# Tuning a minibinder against an MpsC domain

A tyrosine, flanked by greasy side chains and a few charged ones, sits amid a largely helical binding site on the Na+-translocating membrane potential-generating system MpsC domain-containing protein from Actinomycetes. Variants of a 71-residue minibinder were compared against this site. All structures and outcomes here were predicted by computer, and none was tested experimentally.

Target sequence: MADKQELFDAVVEILRRRYQISGLDSTAGTFDLRDEDRAVRVTLEPNLLKEYFSRLDEENSVLGLAEAQGDERDRVRLQYIIMLIQEYFESDTFLSLVEIRLDRSADGRVSLVRRRGTERRSFSLADMEGGFWWSDRPGT

Starting binder: MTKEEELNKIQDSISPDLSIKEGVKIFKKAIEKIFPDPALITFLLLVFVYLFKRKKNGQKPSFKYVLIFLE

This is the structural model for those sequences.
């Protein structure tokens, strides 16, 4: 199993295939993810990243999906979190996203969450998440 | 047809009224015919579960964002 720093570094390296990365701090697990005229802060604190992957493995086992082991399991883990980051970044049609981060919810579960700015726009209020934090759980 | 389009077509054919386990079984059977790599299949099943939960909540699922991983 790759250690938490190796996993974080791999996330960054794979994201560089599609996006520009700046402001990298490997200890804090932070970077700015950029594409054209958009930038979003990404925070994948390495201890939380390790815990996130452990919980992902547990959920996959319960659902009968945990077929990969060793290096293949790490690849599946990386593919999954990168898919979520890409979806969050690319689906931000109102350009309001300011941060994607791993965070611990009140139930103790680590999840990837989005934070949006408070900028108002001329569009339906139903399109706004209404705040600074929005929780979205992988695989559940 | 692209791989993304094939995956979306399979997802579209699976009723959101099915349980997650029933949906996974159908999706797995369909993609095993297309993809030989077990690790890729496992990844796609994880993505399917994520999208299927959103589909049950009325959101339109899309495999658009898996392109990085189909190399």
């Amino acid at each position: 199993m790759a250690d938490k720093q190796e996993l974080f570094d791999a996330v960054v390296e794979i994201l560089r295939r599609r996006y520009q990365i700046s402001g990298l701090d490997s200890t804090a697990g932070t970077f700015d993810l950029r594409d054209e005229d958009r930038a979003v802060r990404v925070t994948l604190e390495p201890n939380l990243l390790k815990e996130y992957f452990s919980r992902l493995d547990e959920e996959n086992s319960v659902l009968g999906l945990a077929e990969a082991q060793g290096d293949e399991r790490d690849r599946v883990r990386l593919q999954y979190i990168i898919m979520l980051i890409q979806e969050y970044f690319e689906s931000d049609t109102f350009l309001s996203l300011v941060e994607i981060r791993l965070d611990r919810s009140a139930d103790g579960r680590v999840s990837l969450v989005r934070r949006r700015g408070t900028e108002r726009r001329s569009f339906s209020l139903a399109d706004m998440e209404g705040g600074f934090w929005w929780s979205d759980r992988p695989g559940t | 047809m692209t791989k993304e389009e094939e995956l979306n077509k399979i997802q579209d054919s699976i009723s959101p009224d099915l349980s997650i386990k029933e949906g996974v079984k159908i999706f797995k059977k369909a993609i095993e015919k297309i993809f030989p790599d077990p690790a890729l299949i496992t990844f796609l099943l994880l993505v399917f579960v994520y999208l299927f939960k959103r589909k049950k909540n009325g959101q339109k699922p899309s495999f658009k964002y898996v392109l990085i991983f189909l190399e």

In the starting model, binder helix 3 laid F43 and L46 against that tyrosine, target Y80, while binder Y50 and R54 engaged target E87. The following binder loop added Y65, I68 and F69. A script chose each design's mutations and applied them to the template, meaning the best design so far.

## Design 1: Y65H

Y65H, in the binder's terminal loop, had a neutral predicted influence on binding. Histidine kept the tyrosine's packing against target E87 and E90, added target Q86, and hydrogen-bonded to E87. Binder Y50 lost its own bond to E87, so gain and loss may have cancelled. The template kept Y65.

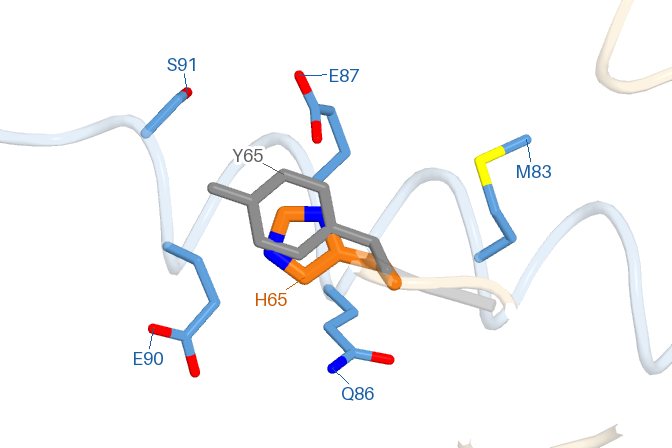
Y65H near target Q86, E87 and E90, with the old side chain gray, the new one orange and target residues blue. Each close-up shows one of several predicted models, with close polar atoms joined by dashes; the text follows the consensus of the predictions, so the two can differ.

## Design 2: F69W

Introduced into the same loop, F69W was a neutral change for modelled binding. Both rings lay against target Q79 and I82, but tryptophan traded target M83 for I14. One hydrophobic contact apparently stood in for another, and F69 stayed.

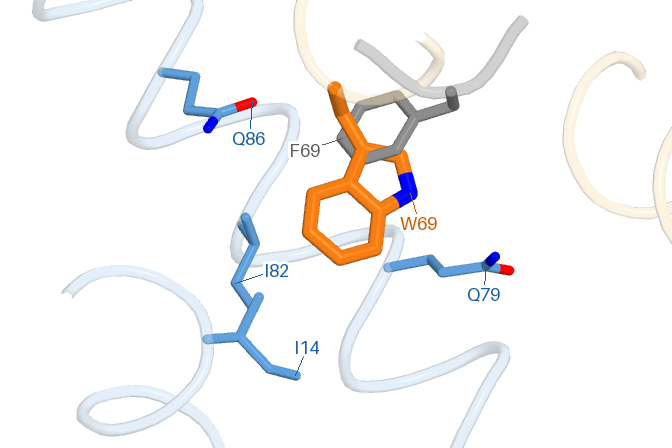
F69W beside target I14, Q79 and I82, with the old binder laid onto the new pose.

## Design 3: I68Q

With I68Q, the binder was predicted to outperform the template. The loop isoleucine had rested against two polar target residues, R18 and Q86. Glutamine hydrogen-bonded to both, which plausibly suited this polar edge better. Meanwhile, binder F43 exchanged target M83 for V76. I68Q was carried forward.

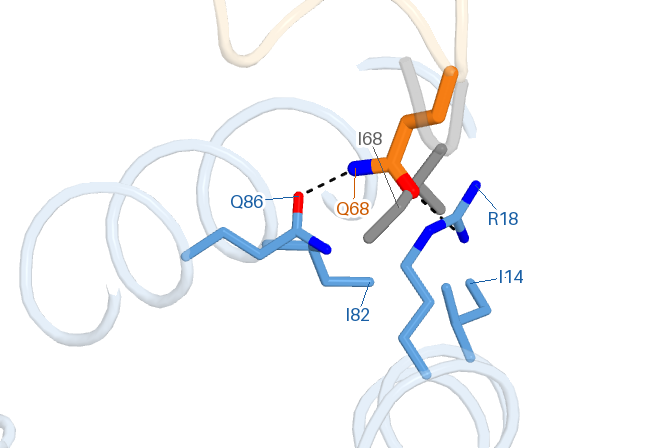
I68Q with target I14, R18, I82 and Q86.

## Design 4: Y65K

The computed verdict on Y65K was detrimental. Tyrosine had covered target Q86, E87 and E90, whereas lysine only grazed target E87 and S91. Hydrogen bonds from binder Y50 to target E87 and from binder Q68 to target R18 also disappeared. A ring seemed more useful on this acidic patch than a flexible positive charge, and Y65 remained.

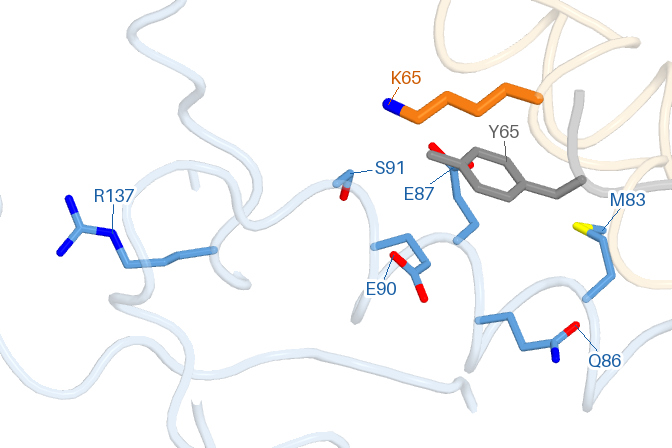
Y65K among target Q86, E87, E90 and S91.

## Design 5: L46W

The L46W variant was expected to bind far more strongly. From helix 3, leucine had touched target L56, N60 and Y80. Tryptophan retained these and reached target V76 and R77, suggesting that its broad ring filled space leucine had left empty. W46 joined the template.

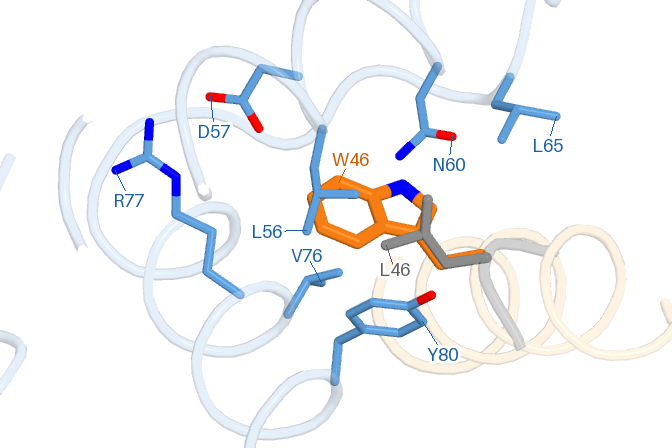
L46W surrounded by target L56, N60, V76, R77 and Y80.

## Design 6: R54K

R54K, farther along helix 3, favored predicted binding. Arginine and lysine each formed a salt bridge with target E87, so the contacts did not explain the gain. K54 was retained.

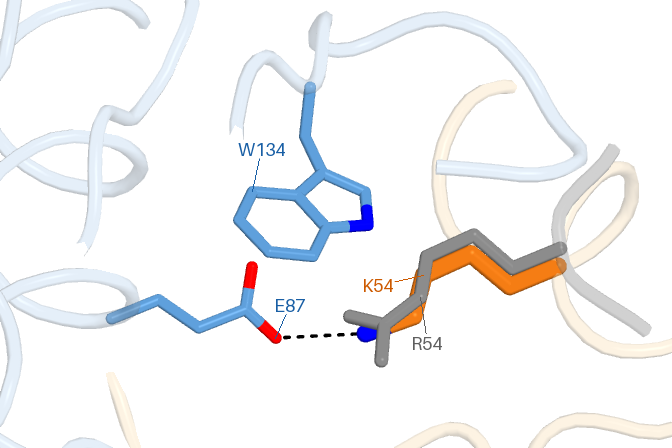
R54K with target E87 and W134.

## Design 7: V47W

Introduced into helix 3, V47W was a large setback for predicted binding. Valine had contacted only target M83, while tryptophan also met target Y80, L84 and E87. However, the binder shifted, its Y65 left target E87, and its Q68 lost a hydrogen bond to target Q86. The ring probably needed more room than was available, and V47 stayed.

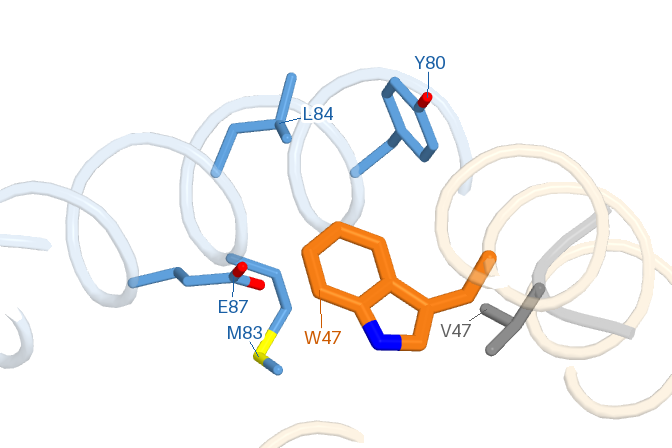
V47W against target Y80, M83, L84 and E87.

## Design 8: N57R and L67S

Carrying N57R and L67S, the binder outperformed the template in the predictions. Neither original residue had a stable target contact. R57, on binder helix 3, merely brushed target T140, and the loop residue S67 still had no steady partner.

Elsewhere, binder T42 and W46 gained hydrogen bonds to the backbone of target A68 and L65, respectively, although binder E32 approached the similarly charged target E67. The benefit may have been indirect and could not be assigned to either mutation. Both were kept.

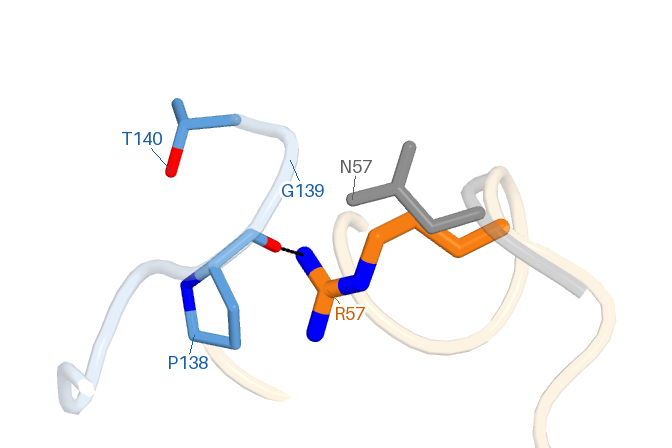
N57R near target P138, G139 and T140.

## Design 9: L45V

L45V was judged detrimental to modelled binding. The shorter helix 3 side chain still touched target L65, but the binder moved. On its helix 2, I20 and K21 left target L63, and K28 lost its salt bridge to target E67. New contacts apparently did not compensate, and the template kept L45.

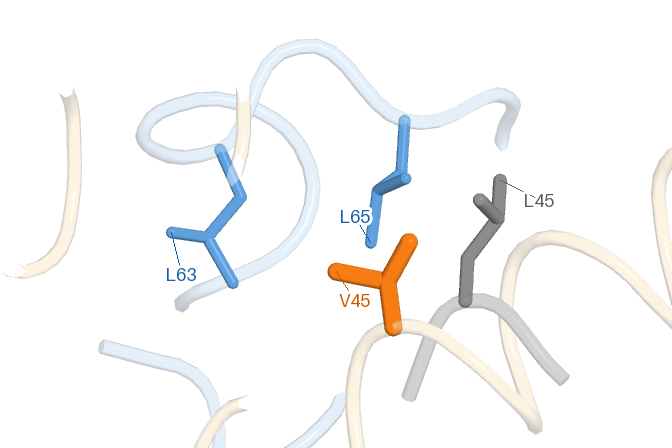
L45V beside target L63 and L65.

## Design 10: V47M

The V47M variant was predicted to bind far less strongly. Methionine touched target M83 as valine had, but binder D37 lost its salt bridge to target R75, and binder W46 its bond to the backbone of target L65. As with tryptophan here, extra bulk may have unsettled other contacts. The mutation was dropped.

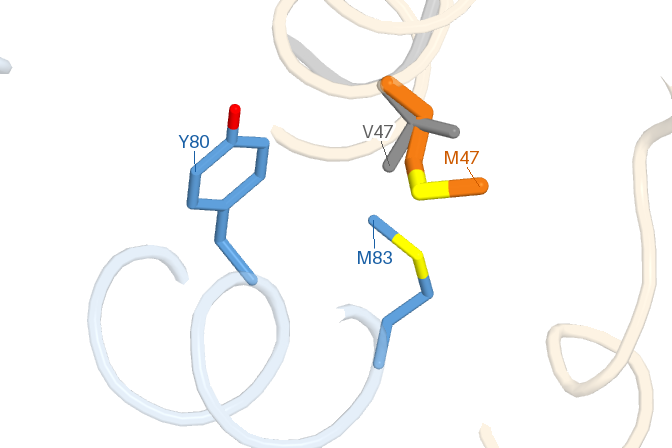
V47M with target Y80 and M83.

## Design 11: K53H

K53H, within helix 3, had a neutral influence on computed binding. Lysine had touched target T140, and histidine met target W133 instead. Binder W46 left target L65 and hydrogen-bonded to target N60. These exchanges appeared roughly even, and K53 remained.

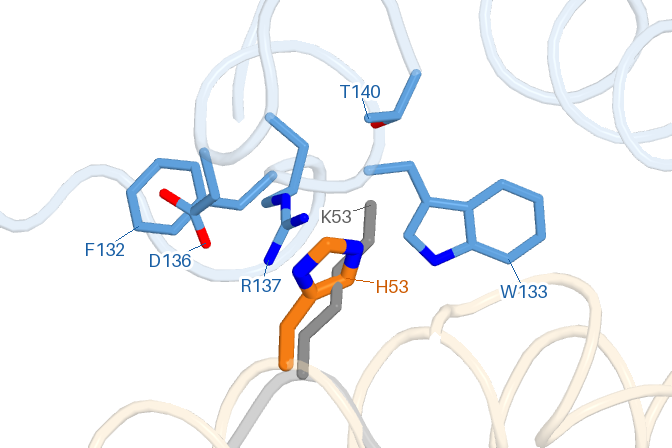
K53H near target F132, W133, D136 and T140.

## Design 12: L45K and Y65E

Together, L45K and Y65E were a large setback for predicted binding. No reliable bound arrangement emerged, so new contacts could not be read. Lysine replaced a hydrophobic partner of target L65, and glutamate replaced a ring beside the acidic target E87 and E90. Either charge could have been responsible, and neither was kept.

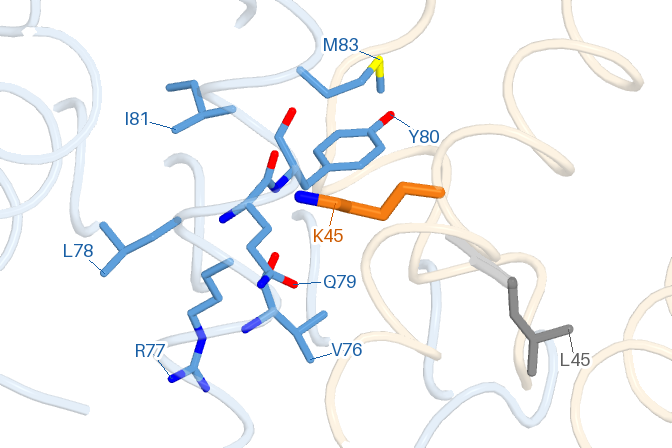
L45K, with the variant laid onto the earlier design's pose, shown with target V76, Q79, Y80 and M83.

## Design 13: K28A and Y65I

With K28A and Y65I, the binder fell far below the template in the predictions. Alanine removed the salt bridge from binder helix 2 to target E67. Isoleucine kept target E87 and gained M83, but gave up Q86 and E90. Binder W46 also lost its bond to the target backbone. The two mutations' effects could not be separated, and both were discarded.

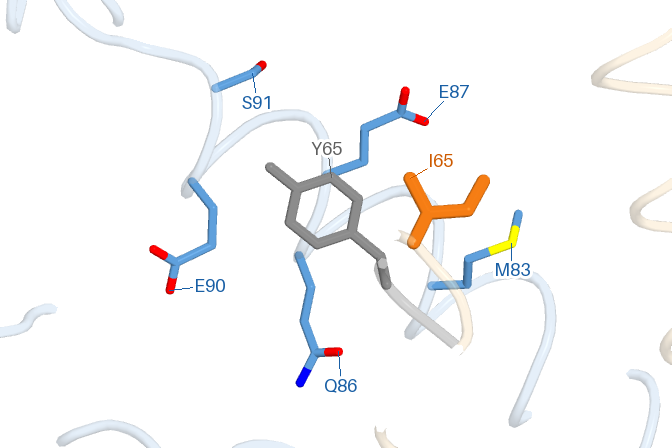
Y65I with target M83, Q86, E87 and E90.

## Design 14: F43E

The predicted verdict on F43E was severely detrimental. The helix 3 phenylalanine had nestled against target V76, Q79 and Y80, whereas the variant could not be placed with confidence. Burying a carboxylate on this mostly nonpolar surface would probably be costly. F43 stayed.

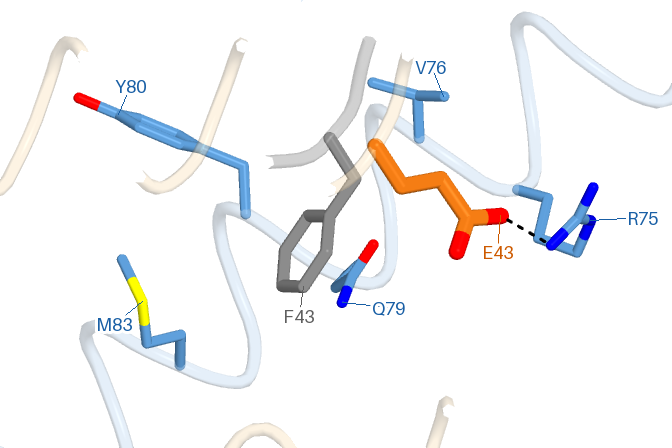
F43E facing target V76, Q79 and Y80.

## Design 15: W46L

The W46L variant was expected to bind much less strongly. Leucine kept target L56, N60 and Y80, but lost L65, V76 and R77, and it lacked the ring NH to bond with the target backbone. Binder T42 also parted from target A68. This reversal agreed with design 5, and W46 remained.

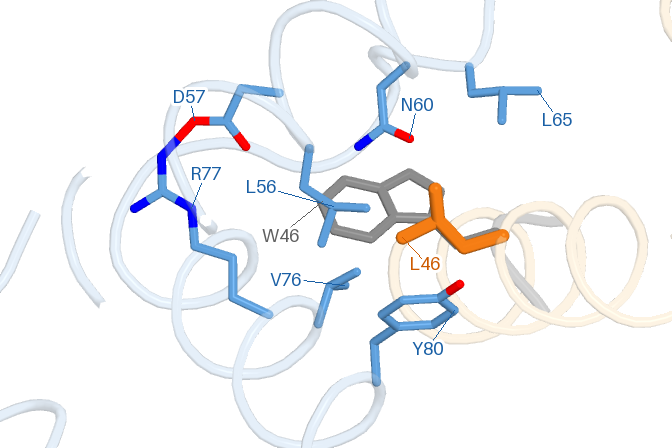
W46L among target L56, N60, L65, V76, R77 and Y80.

## Design 16: W46L and Y50R

W46L and Y50R, both in helix 3, disfavored modelled binding. Leucine again covered less of the target. Arginine replaced the tyrosine's hydrogen bond to target E87 with a salt bridge, keeping target L84 but losing Y80. The setback was smaller than with W46L alone, hinting at partial compensation, but Y50R was never tried by itself. Neither mutation was adopted.

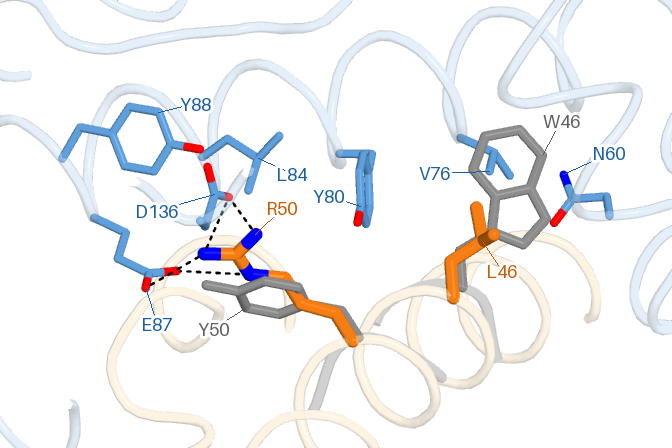
W46L and Y50R with target N60, Y80, L84 and E87.

## Design 17: F69L

Introduced into the terminal loop, F69L was a major setback for computed binding. Leucine kept target Q79 but no longer reached I82. Binder Y65 also left target Q86, and binder D37 lost its salt bridge to target R75. Since tryptophan had been tolerated, this position seemed to need an aromatic ring's reach. F69 was retained.

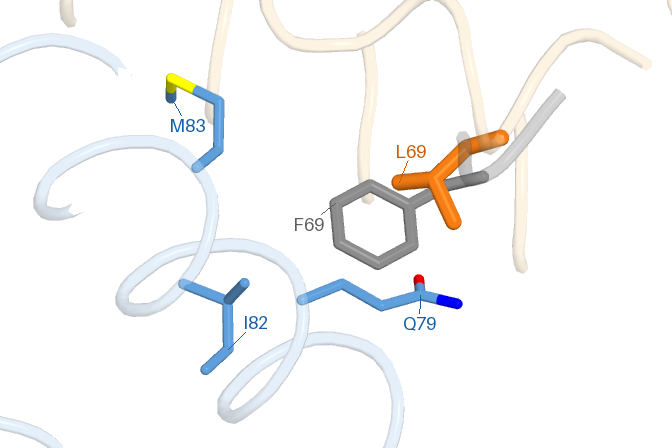
F69L beside target Q79, I82 and M83.

## Design 18: T42L

With T42L, the binder was predicted to underperform the template by a wide margin. Threonine, early in helix 3, had hydrogen-bonded to the backbone of target E67 and A68 and touched target V76. The variant gave no trustworthy complex, perhaps because leucine is bulkier and has no hydroxyl. T42 stayed.

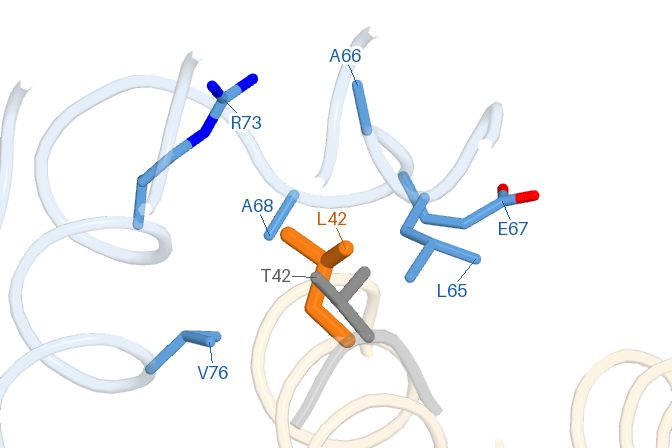
T42L, with the variant laid onto the earlier design's pose, near target E67, A68 and V76.

## The best design

Design 8 was the best overall, carrying L46W, R54K, N57R, L67S and I68Q. It ranked far above the starting binder, and its interface was predicted with confidence.

Final binder: MTKEEELNKIQDSISPDLSIKEGVKIFKKAIEKIFPDPALITFLLWVFVYLFKKKKRGQKPSFKYVSQFLE

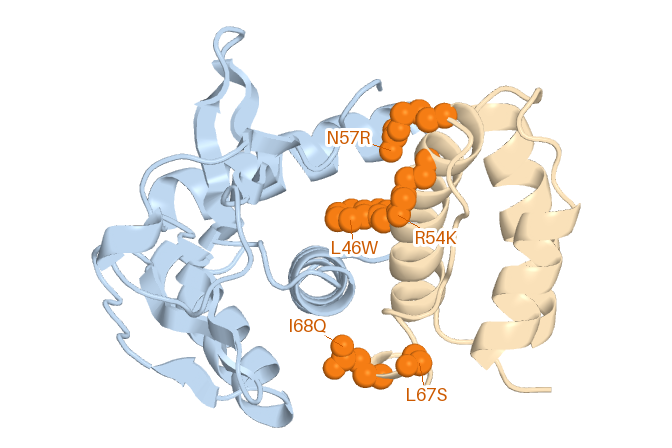
The final complex, with the target pale blue, the binder pale orange and side chains that differ from the start as orange spheres.

## What this target wants from a binder

The predictions favored an aromatic core on binder helix 3, with W46 spanning target L56, V76, R77 and Y80, and F43 beside it. Around that core, they preferred a small hydrogen-bonding threonine at binder position 42, leucine at 45 and a compact valine at 47.

Toward the edges, they favored a ring at binder position 65, glutamine at 68 facing target Q86, and phenylalanine or tryptophan at 69 against target I82. Target E87 was served by binder Y50 and by lysine in preference to arginine at 54. Binder R57 and S67 were supported only as a pair.

The predictions argued against enlarging binder position 47, shrinking 45, 46 or 69, or placing leucine at 42, glutamate at 43 or lysine at 65. Neither extra contacts nor a complementary charge guaranteed a predicted gain, and each mutation had to be read alongside its effects on the rest of the interface.